# Side-chain replacements in a minibinder against a bacterial DUF4298 protein

## The starting interface

The starting design is a 91-residue minibinder that lays two helices against a largely helical site on its target, a bacterial DUF4298 domain-containing protein. All structures and binding outcomes here are computer predictions, not measurements.

Target sequence: MTNERLEHIKRMEAVLNKAELFFEEAERFLQQWENLYSDMKELETYYYSTQWKKDVQASNRNEIPTEIPHGVLSEDLIYNALGTQQCTAIAFLKHITKIIAKE

Starting binder sequence: SRQEAMARLIREAIGEIERLVELAREGLEISPEDLSLFKRAARLAARLMESEGELLAEYGDRPADREFAEILERAAERIEELIEEIEEIYR

Predicted complex (target, then binder):
């Protein structure tokens, strides 16, 4: 058994260990995202609601105490988070599809 | 626009799924674990599309919102159809 062959085996073992950890974490991440789904749906419903429009007007009139974070009333923060979720979901789906197709 | 960019990404993803189904019909081997992961990811994406599409159709007030809502809802339906097709191949 040559030293070159032994070093290659060590390198392949390291790659295998890294891959195993990565895919265990990926599964946990997908589960965490599925658990977040109802919270993201709540944000989406609020953003498109008349209540959000009323709260934005209240913020514009300085009626919300400054010590209360209200970035959700900005025009863009909820909208950007929803867009990021969509783009991320599509990117994951495209990547998984290519891997399974062995491309 | 962001909606136009998103529509393009969705179309590309659907095209890649359609290619996967073609390969499956030609005999590509897909492990049960890989198939399960694919279906979970595809269903999540379809649910997100359907959710936004329904809200845009009902509450959207921009000129393009209804057109984009239709794109999202049709894309979600297409993805579900492709999931059913791949399930049939590996039944």
């Amino acid at each position: 058994m040559t030293n070159e062959r032994l070093e290659h085996i060590k390198r392949m073992e390291a790659v295998l260990n890294k891959a195993e950890l990565f895919f265990e974490e990926a599964e946990r991440f997908l589960q965490q995202w599925e658990n977040l789904y109802s919270d993201m749906k709540e944000l989406e419903t609020y953003y498109y609601s008349t209540q959000w429009k009323k709260d934005v007007q209240a913020s514009n009139r300085n009626e919300i105490p400054t010590e209360i974070p209200h970035g959700v009333l900005s025009e863009d923060l909820i909208y950007n988070a929803l867009g990021t979720q969509q783009c991320t979901a599509i990117a994951f789906l495209k990547h998984i599809t290519k891997i399974i197709a062995k491309e | 626009s962001r909606q136009e960019a998103m529509a393009r990404l969705i179309r590309e993803a659907i095209g890649e799924i359609e290619r996967l189904v073609e390969l499956a019909r030609e005999g590509l081997e897909i492990s049960p674990e890989d198939l399960s992961l694919f279906k979970r990811a595809a269903r999540l994406a379809a649910r997100l599309m359907e959710s936004e599409g329904e809200l845009l159709a009902e509450y959207g007030d921009r000129p393009a919102d209804r057109e984009f809502a239709e794109i999202l809802e049709r894309a979600a339906e297409r993805i579900e159809e492709l999931i059913e097709e791949i399930e049939e191949i590996y039944r």

The binder's first helix follows the target from Tyr79 to Glu103, covering Ile90 and Leu93 and forming salt bridges with Lys94 and Lys98. Its second helix runs from target Ile100 past Trp33 and Tyr37 to Tyr48. Each variant makes replacements in the incumbent, the best binder so far, and these are carried forward only if it comes out ahead.

## Contacts along the two helices

The first variant changes leucine 44 to alanine and tyrosine 59 to tryptophan, both in the second helix. The leucine rests against target Trp33, while the tyrosine only grazes target Tyr48. The pair comes out far behind in the prediction, and the binder cannot be placed reliably. Lost hydrophobic cover over Trp33 is a plausible cause, but the two replacements cannot be separated.

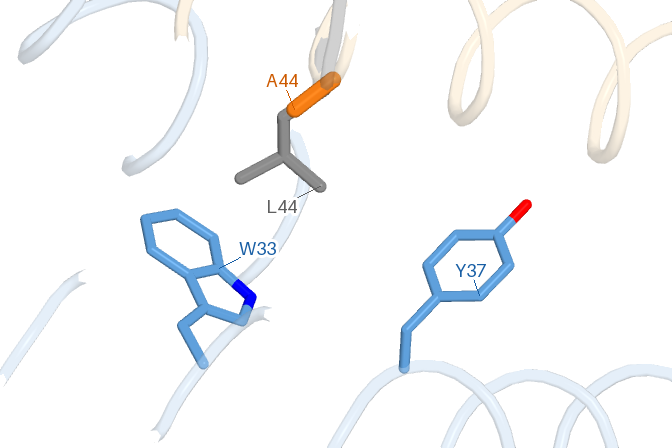
Leucine 44 to alanine, overlaid on the earlier design's pose, with the old side chain gray, the new one orange, and target Trp33 and Tyr37 blue. Throughout, dashed lines are the polar contacts of just the one model drawn; the text counts only contacts that most of the models share.

Arginine 47 to glutamate reverses the charge of a second-helix residue lying against target Tyr37. In the prediction, it comes out behind. The glutamate hardly reaches Tyr37, and the binder loses its contact with target Trp33 and its salt bridges to Glu27 and Lys98. A shorter, acidic side chain probably covers the aromatic ring less well.

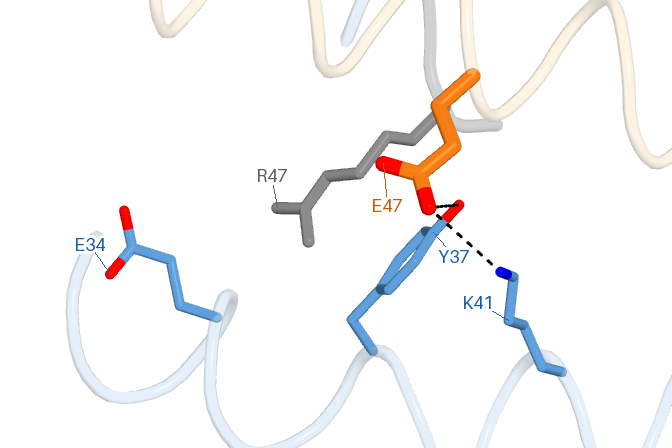
Arginine 47 to glutamate, with target Glu34, Tyr37 and Lys41.

In the first helix, leucine 9 to glutamate alters a residue that touches target Ile90. This variant comes out ahead in the prediction and becomes the incumbent. The glutamate forms a salt bridge with target Lys94, and binder Tyr59 settles against target Tyr48. Pairing with the lysine appears to be worth more here than the leucine's hydrophobic contact.

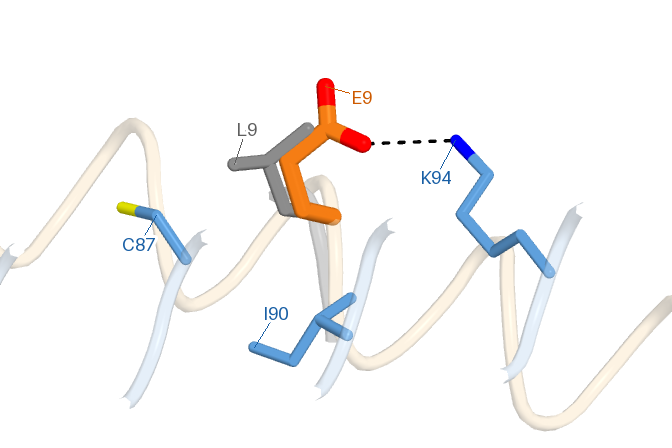
Leucine 9 to glutamate, with target Cys87, Ile90 and Lys94.

One turn along, alanine 13 to asparagine enlarges a residue sitting against target Lys94. The prediction puts it behind the incumbent. The asparagine touches both Leu93 and Lys94 on the target, and the second helix gains contacts, but binder Glu16 stops resting against target Lys98. The cost may lie in confining a polar amide beside a hydrophobic surface.

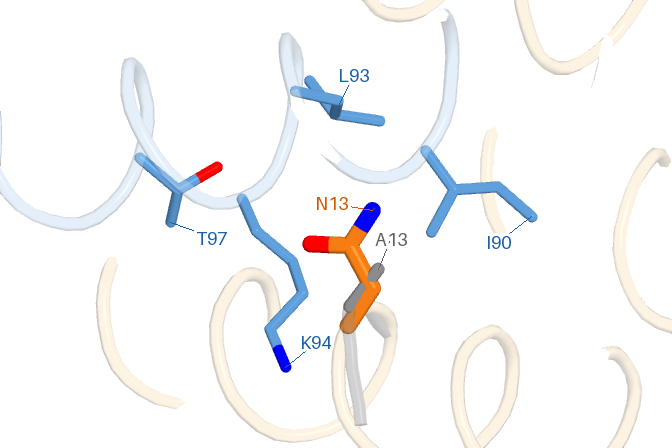
Alanine 13 to asparagine, with target Ile90, Leu93, Lys94 and Thr97.

Glutamate 52 to leucine replaces a second-helix residue that hydrogen-bonds to target Gln86 but lies near the like charge of target Glu44. It falls far behind in the prediction, with no dependable placement of the binder. The hydrogen bond, or polarity at this spot, probably matters more than relief from charge repulsion.

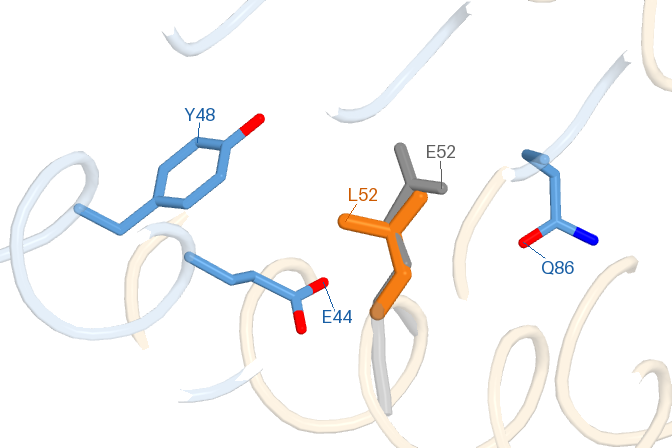
Glutamate 52 to leucine, with target Glu44, Tyr48 and Gln86.

The next variant combines leucine 20 to phenylalanine in the first helix with leucine 55 to phenylalanine in the second. The former leucine meets target Thr97, Ile100 and Ala101, and the latter meets target Glu44 and Tyr48. Together they come out far behind in the prediction. Binder Phe20 retains only Ile100, while Phe55 adds target Lys41 and Thr45. A salt bridge to target Lys98 and a hydrogen bond to the backbone of target Tyr79 disappear. The added bulk may unseat the helices, though neither ring can be blamed alone.

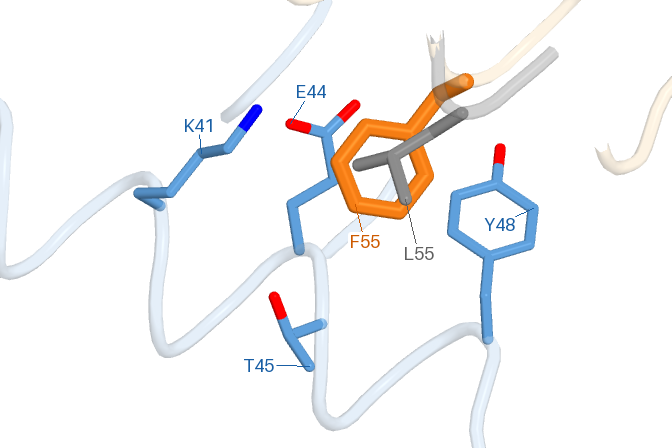
Leucine 55 to phenylalanine, with target Lys41, Glu44, Thr45 and Tyr48.

Glutamate 16 to aspartate shortens a first-helix residue that lies against target Lys94 and Lys98 and forms a salt bridge with the latter. The variant comes out level in the prediction. The aspartate touches target Thr97 instead, suggesting that this salt bridge is dispensable.

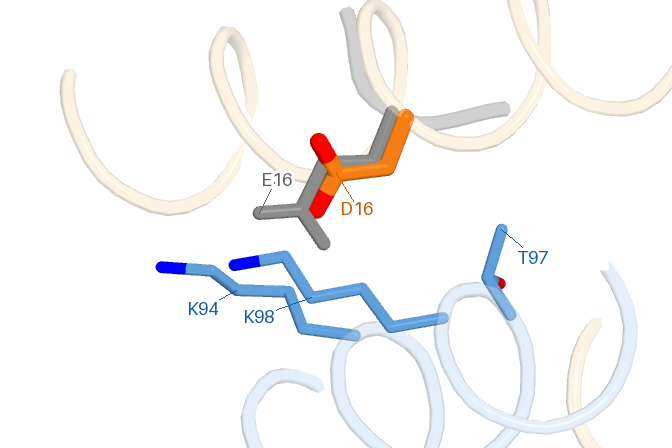
Glutamate 16 to aspartate, with target Lys94, Thr97 and Lys98.

## Around target Ile96 and Lys98

Leucine 37 to phenylalanine places a ring in the second helix, where the leucine touches target Ile96. The prediction puts this variant ahead, and it becomes the incumbent. The ring reaches target Ala26, Leu30 and Phe92 as well as Ile96, while binder Phe38 and Ala42 gain contacts with target Ile96 and Leu93, respectively. It likely fills hydrophobic space that leucine leaves open.

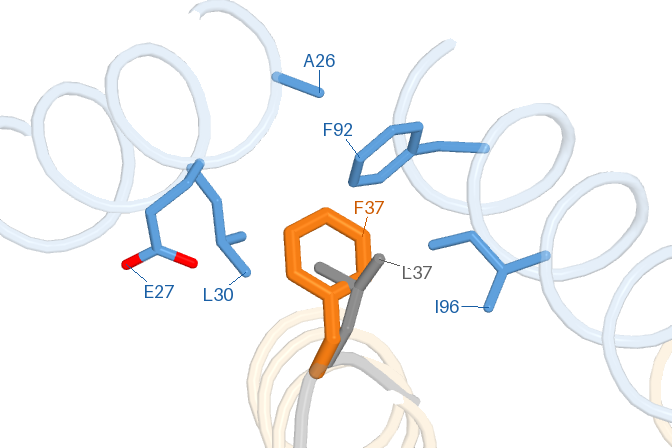
Leucine 37 to phenylalanine, with target Ala26, Glu27, Leu30, Phe92 and Ile96.

Glutamate 16 to aspartate returns on this new background, where the glutamate still meets target Lys94 and Lys98. The predicted result is a tie. The aspartate again trades the lysines for target Thr97, which binder Phe38 now also touches, and the exchange seems to cost little.

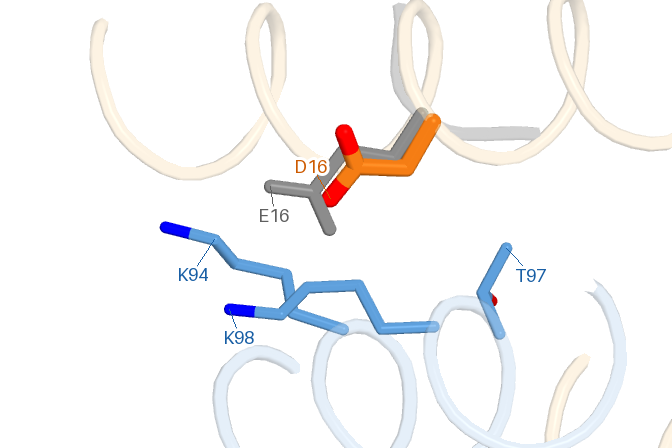
Glutamate 16 to aspartate, beside target Lys94, Thr97 and Lys98.

Phenylalanine 37 to valine substitutes a small, branched side chain for the ring spanning target Ala26, Leu30, Phe92 and Ile96. It comes out far behind in the prediction. Valine reaches only Ile96, and binder Arg40 loses its salt bridge to target Glu27. Taken with the leucine comparison, this suggests that the position needs enough bulk to span the patch.

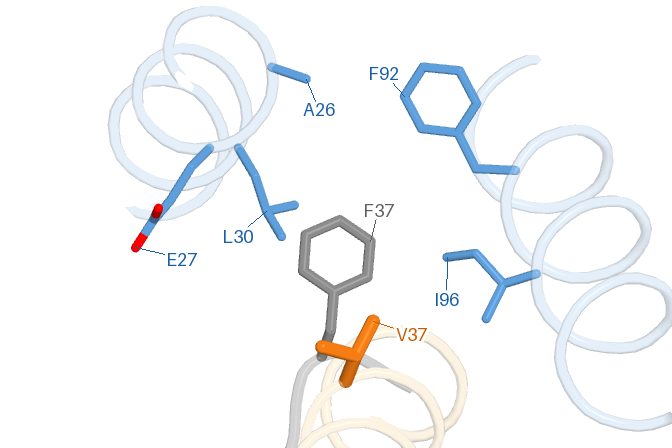
Phenylalanine 37 to valine, with target Ala26, Glu27, Leu30, Phe92 and Ile96.

## Target Tyr48 and the C-terminal end

Leucine 56 to methionine changes a contact with target Tyr48, late in the second helix. The prediction leaves it even with the incumbent. Methionine only brushes the ring, and binder Arg2 loses its hydrogen bond to the backbone of target Tyr79, so neither interaction seems decisive.

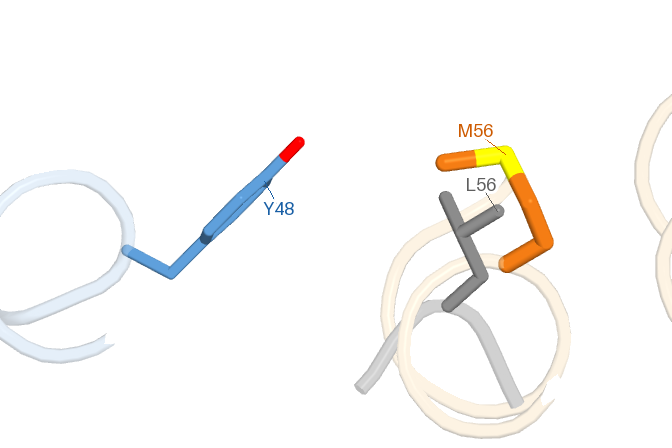
Leucine 56 to methionine, with target Tyr48.

Another variant pairs leucine 28 to glutamate, in the loop touching target Lys102, with aspartate 34 to asparagine, in the second helix against target Ile100. It comes out behind in the prediction. The glutamate forms a salt bridge with Lys102 and the asparagine stays against Ile100, while binder Glu16 shifts toward target Thr97 and loses its salt bridge. A charge pair at the target's end may offer little, but either replacement could be responsible.

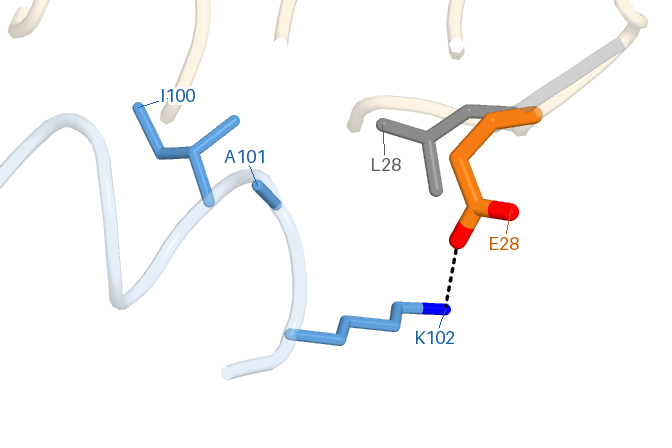
Leucine 28 to glutamate, with target Ile100, Ala101 and Lys102.

Arginine 19 to glutamine neutralizes the first-helix residue that forms a salt bridge with target Glu103. Variant and incumbent come out level in the prediction. Glutamine makes only glancing contact with Glu103, and the bridge to this terminal residue probably contributes little.

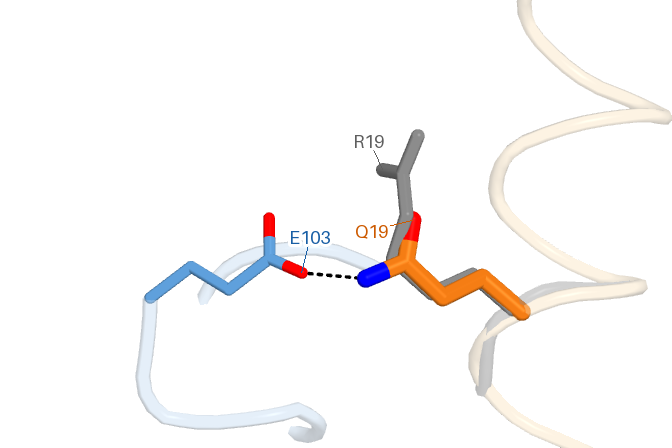
Arginine 19 to glutamine, with target Glu103.

Glutamate 16 to leucine removes the charge that sits against target Lys94 and Lys98. The prediction is essentially unchanged. Leucine lies along both lysines and target Thr97, so nonpolar contact with the lysines' carbon chains may serve as well as the salt bridge.

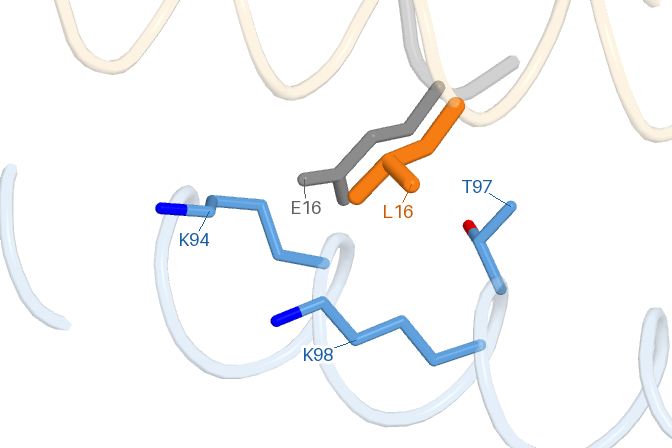
Glutamate 16 to leucine, with target Lys94, Thr97 and Lys98.

## The middle of the second helix

Alanine 41 to valine and arginine 47 to lysine are made together. The alanine touches target Phe92, and the arginine lies against target Tyr37. This variant comes out ahead in the prediction, and both replacements enter the incumbent. Valine contacts target Leu30, Phe92 and Leu93, and lysine keeps Tyr37, although binder Phe37 and Ala42 give up Phe92 and Leu93, respectively. Fuller hydrophobic packing by valine is a plausible explanation, but neither replacement is tested alone.

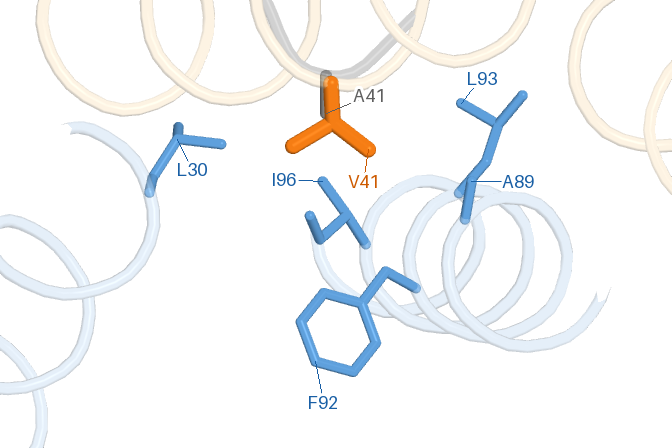
Alanine 41 to valine, with target Leu30, Ala89, Phe92, Leu93 and Ile96.

## Along the first helix

Leucine 23 to lysine puts a charge on a residue touching target Ala101. It comes out neither ahead nor behind in the prediction. Lysine hydrogen-bonds to the Ala101 backbone and forms a salt bridge with target Glu103. Competition from water may leave these bonds with little net value.

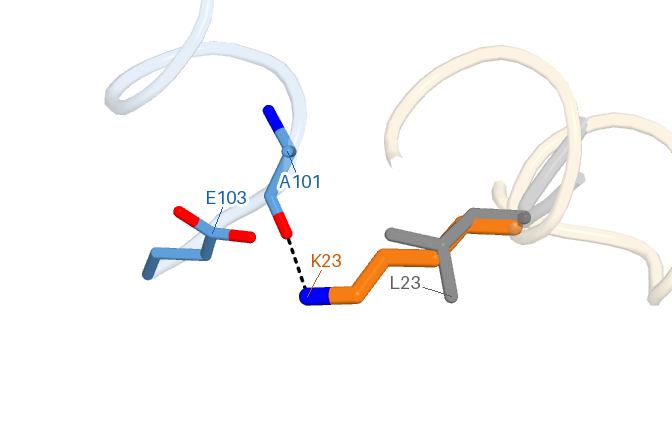
Leucine 23 to lysine, with target Ala101 and Glu103.

Glutamate 16 to aspartate is applied to the current incumbent, again at the contact with target Lys94 and Lys98. The two finish level in the prediction. Aspartate touches only target Thr97, reinforcing the inference that this position is tolerant.

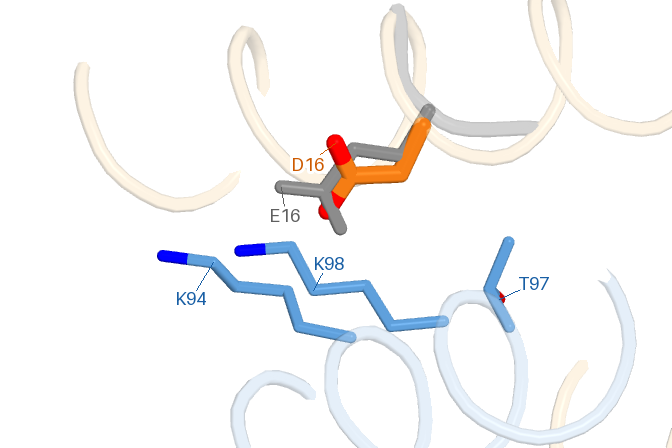
Glutamate 16 to aspartate, near target Lys94, Thr97 and Lys98.

Isoleucine 17 to valine takes one carbon from a side chain resting against target Leu93. The prediction shows no real difference. Valine preserves the contact, which probably explains the tie.

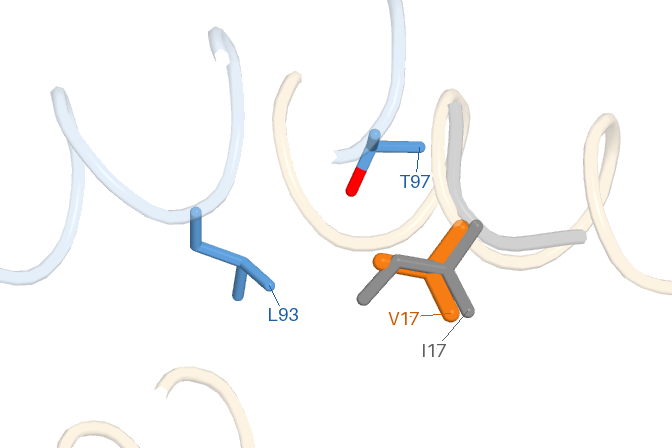
Isoleucine 17 to valine, with target Leu93 and Thr97.

Alanine 5 to tyrosine adds a ring at a position with no consistent target contact. This variant comes out even in the prediction. Tyrosine merely skims target Cys87, apparently burying too little surface to matter.

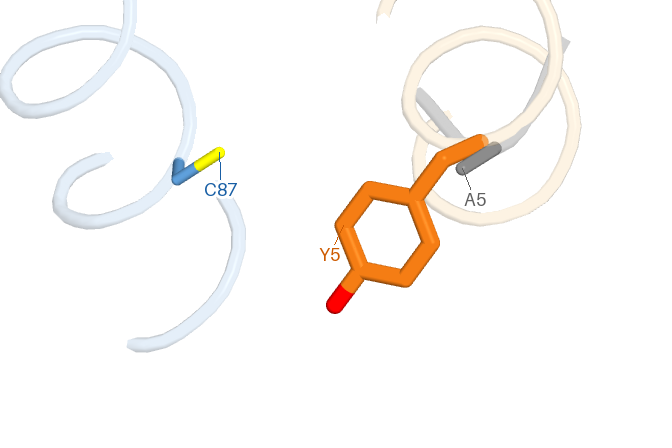
Alanine 5 to tyrosine, with target Cys87.

## The interface as a whole

The best design carries leucine 9 to glutamate, leucine 37 to phenylalanine, alanine 41 to valine and arginine 47 to lysine. It comes out far ahead of the starting design in the prediction, with a confidently modelled interface.

Final binder sequence: SRQEAMAREIREAIGEIERLVELAREGLEISPEDLSFFKRVARLAAKLMESEGELLAEYGDRPADREFAEILERAAERIEELIEEIEEIYR

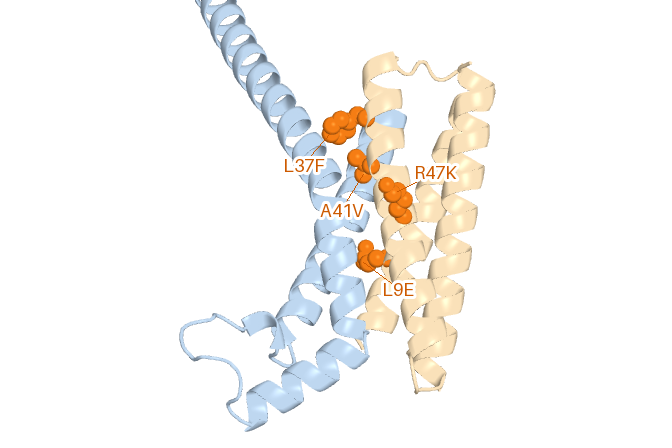
The final complex, with the target pale blue, the binder pale orange, and side chains that differ from the start as orange spheres.

The predictions favor a binder that fills the hydrophobic patch formed by target Ala26, Leu30, Phe92, Leu93 and Ile96. At binder position 37, phenylalanine does better than either leucine or valine. Valine at 41 and lysine at 47, the latter against target Tyr37, are favored as a pair. Among polar contacts, the predictions favor glutamate at 9, facing target Lys94, and glutamate at 52, facing target Gln86. Binder positions 5, 16, 17, 19, 23 and 56 accept the replacements tried without predicted gain, so an added salt bridge is not automatically an improvement.

The predictions disfavor a small side chain at binder position 37, asparagine in place of the small alanine at 13, glutamate at 47 and leucine at 52. They also disfavor three pairs whose members remain unseparated: alanine at 44 with tryptophan at 59, phenylalanines at 20 and 55, and glutamate at 28 with asparagine at 34.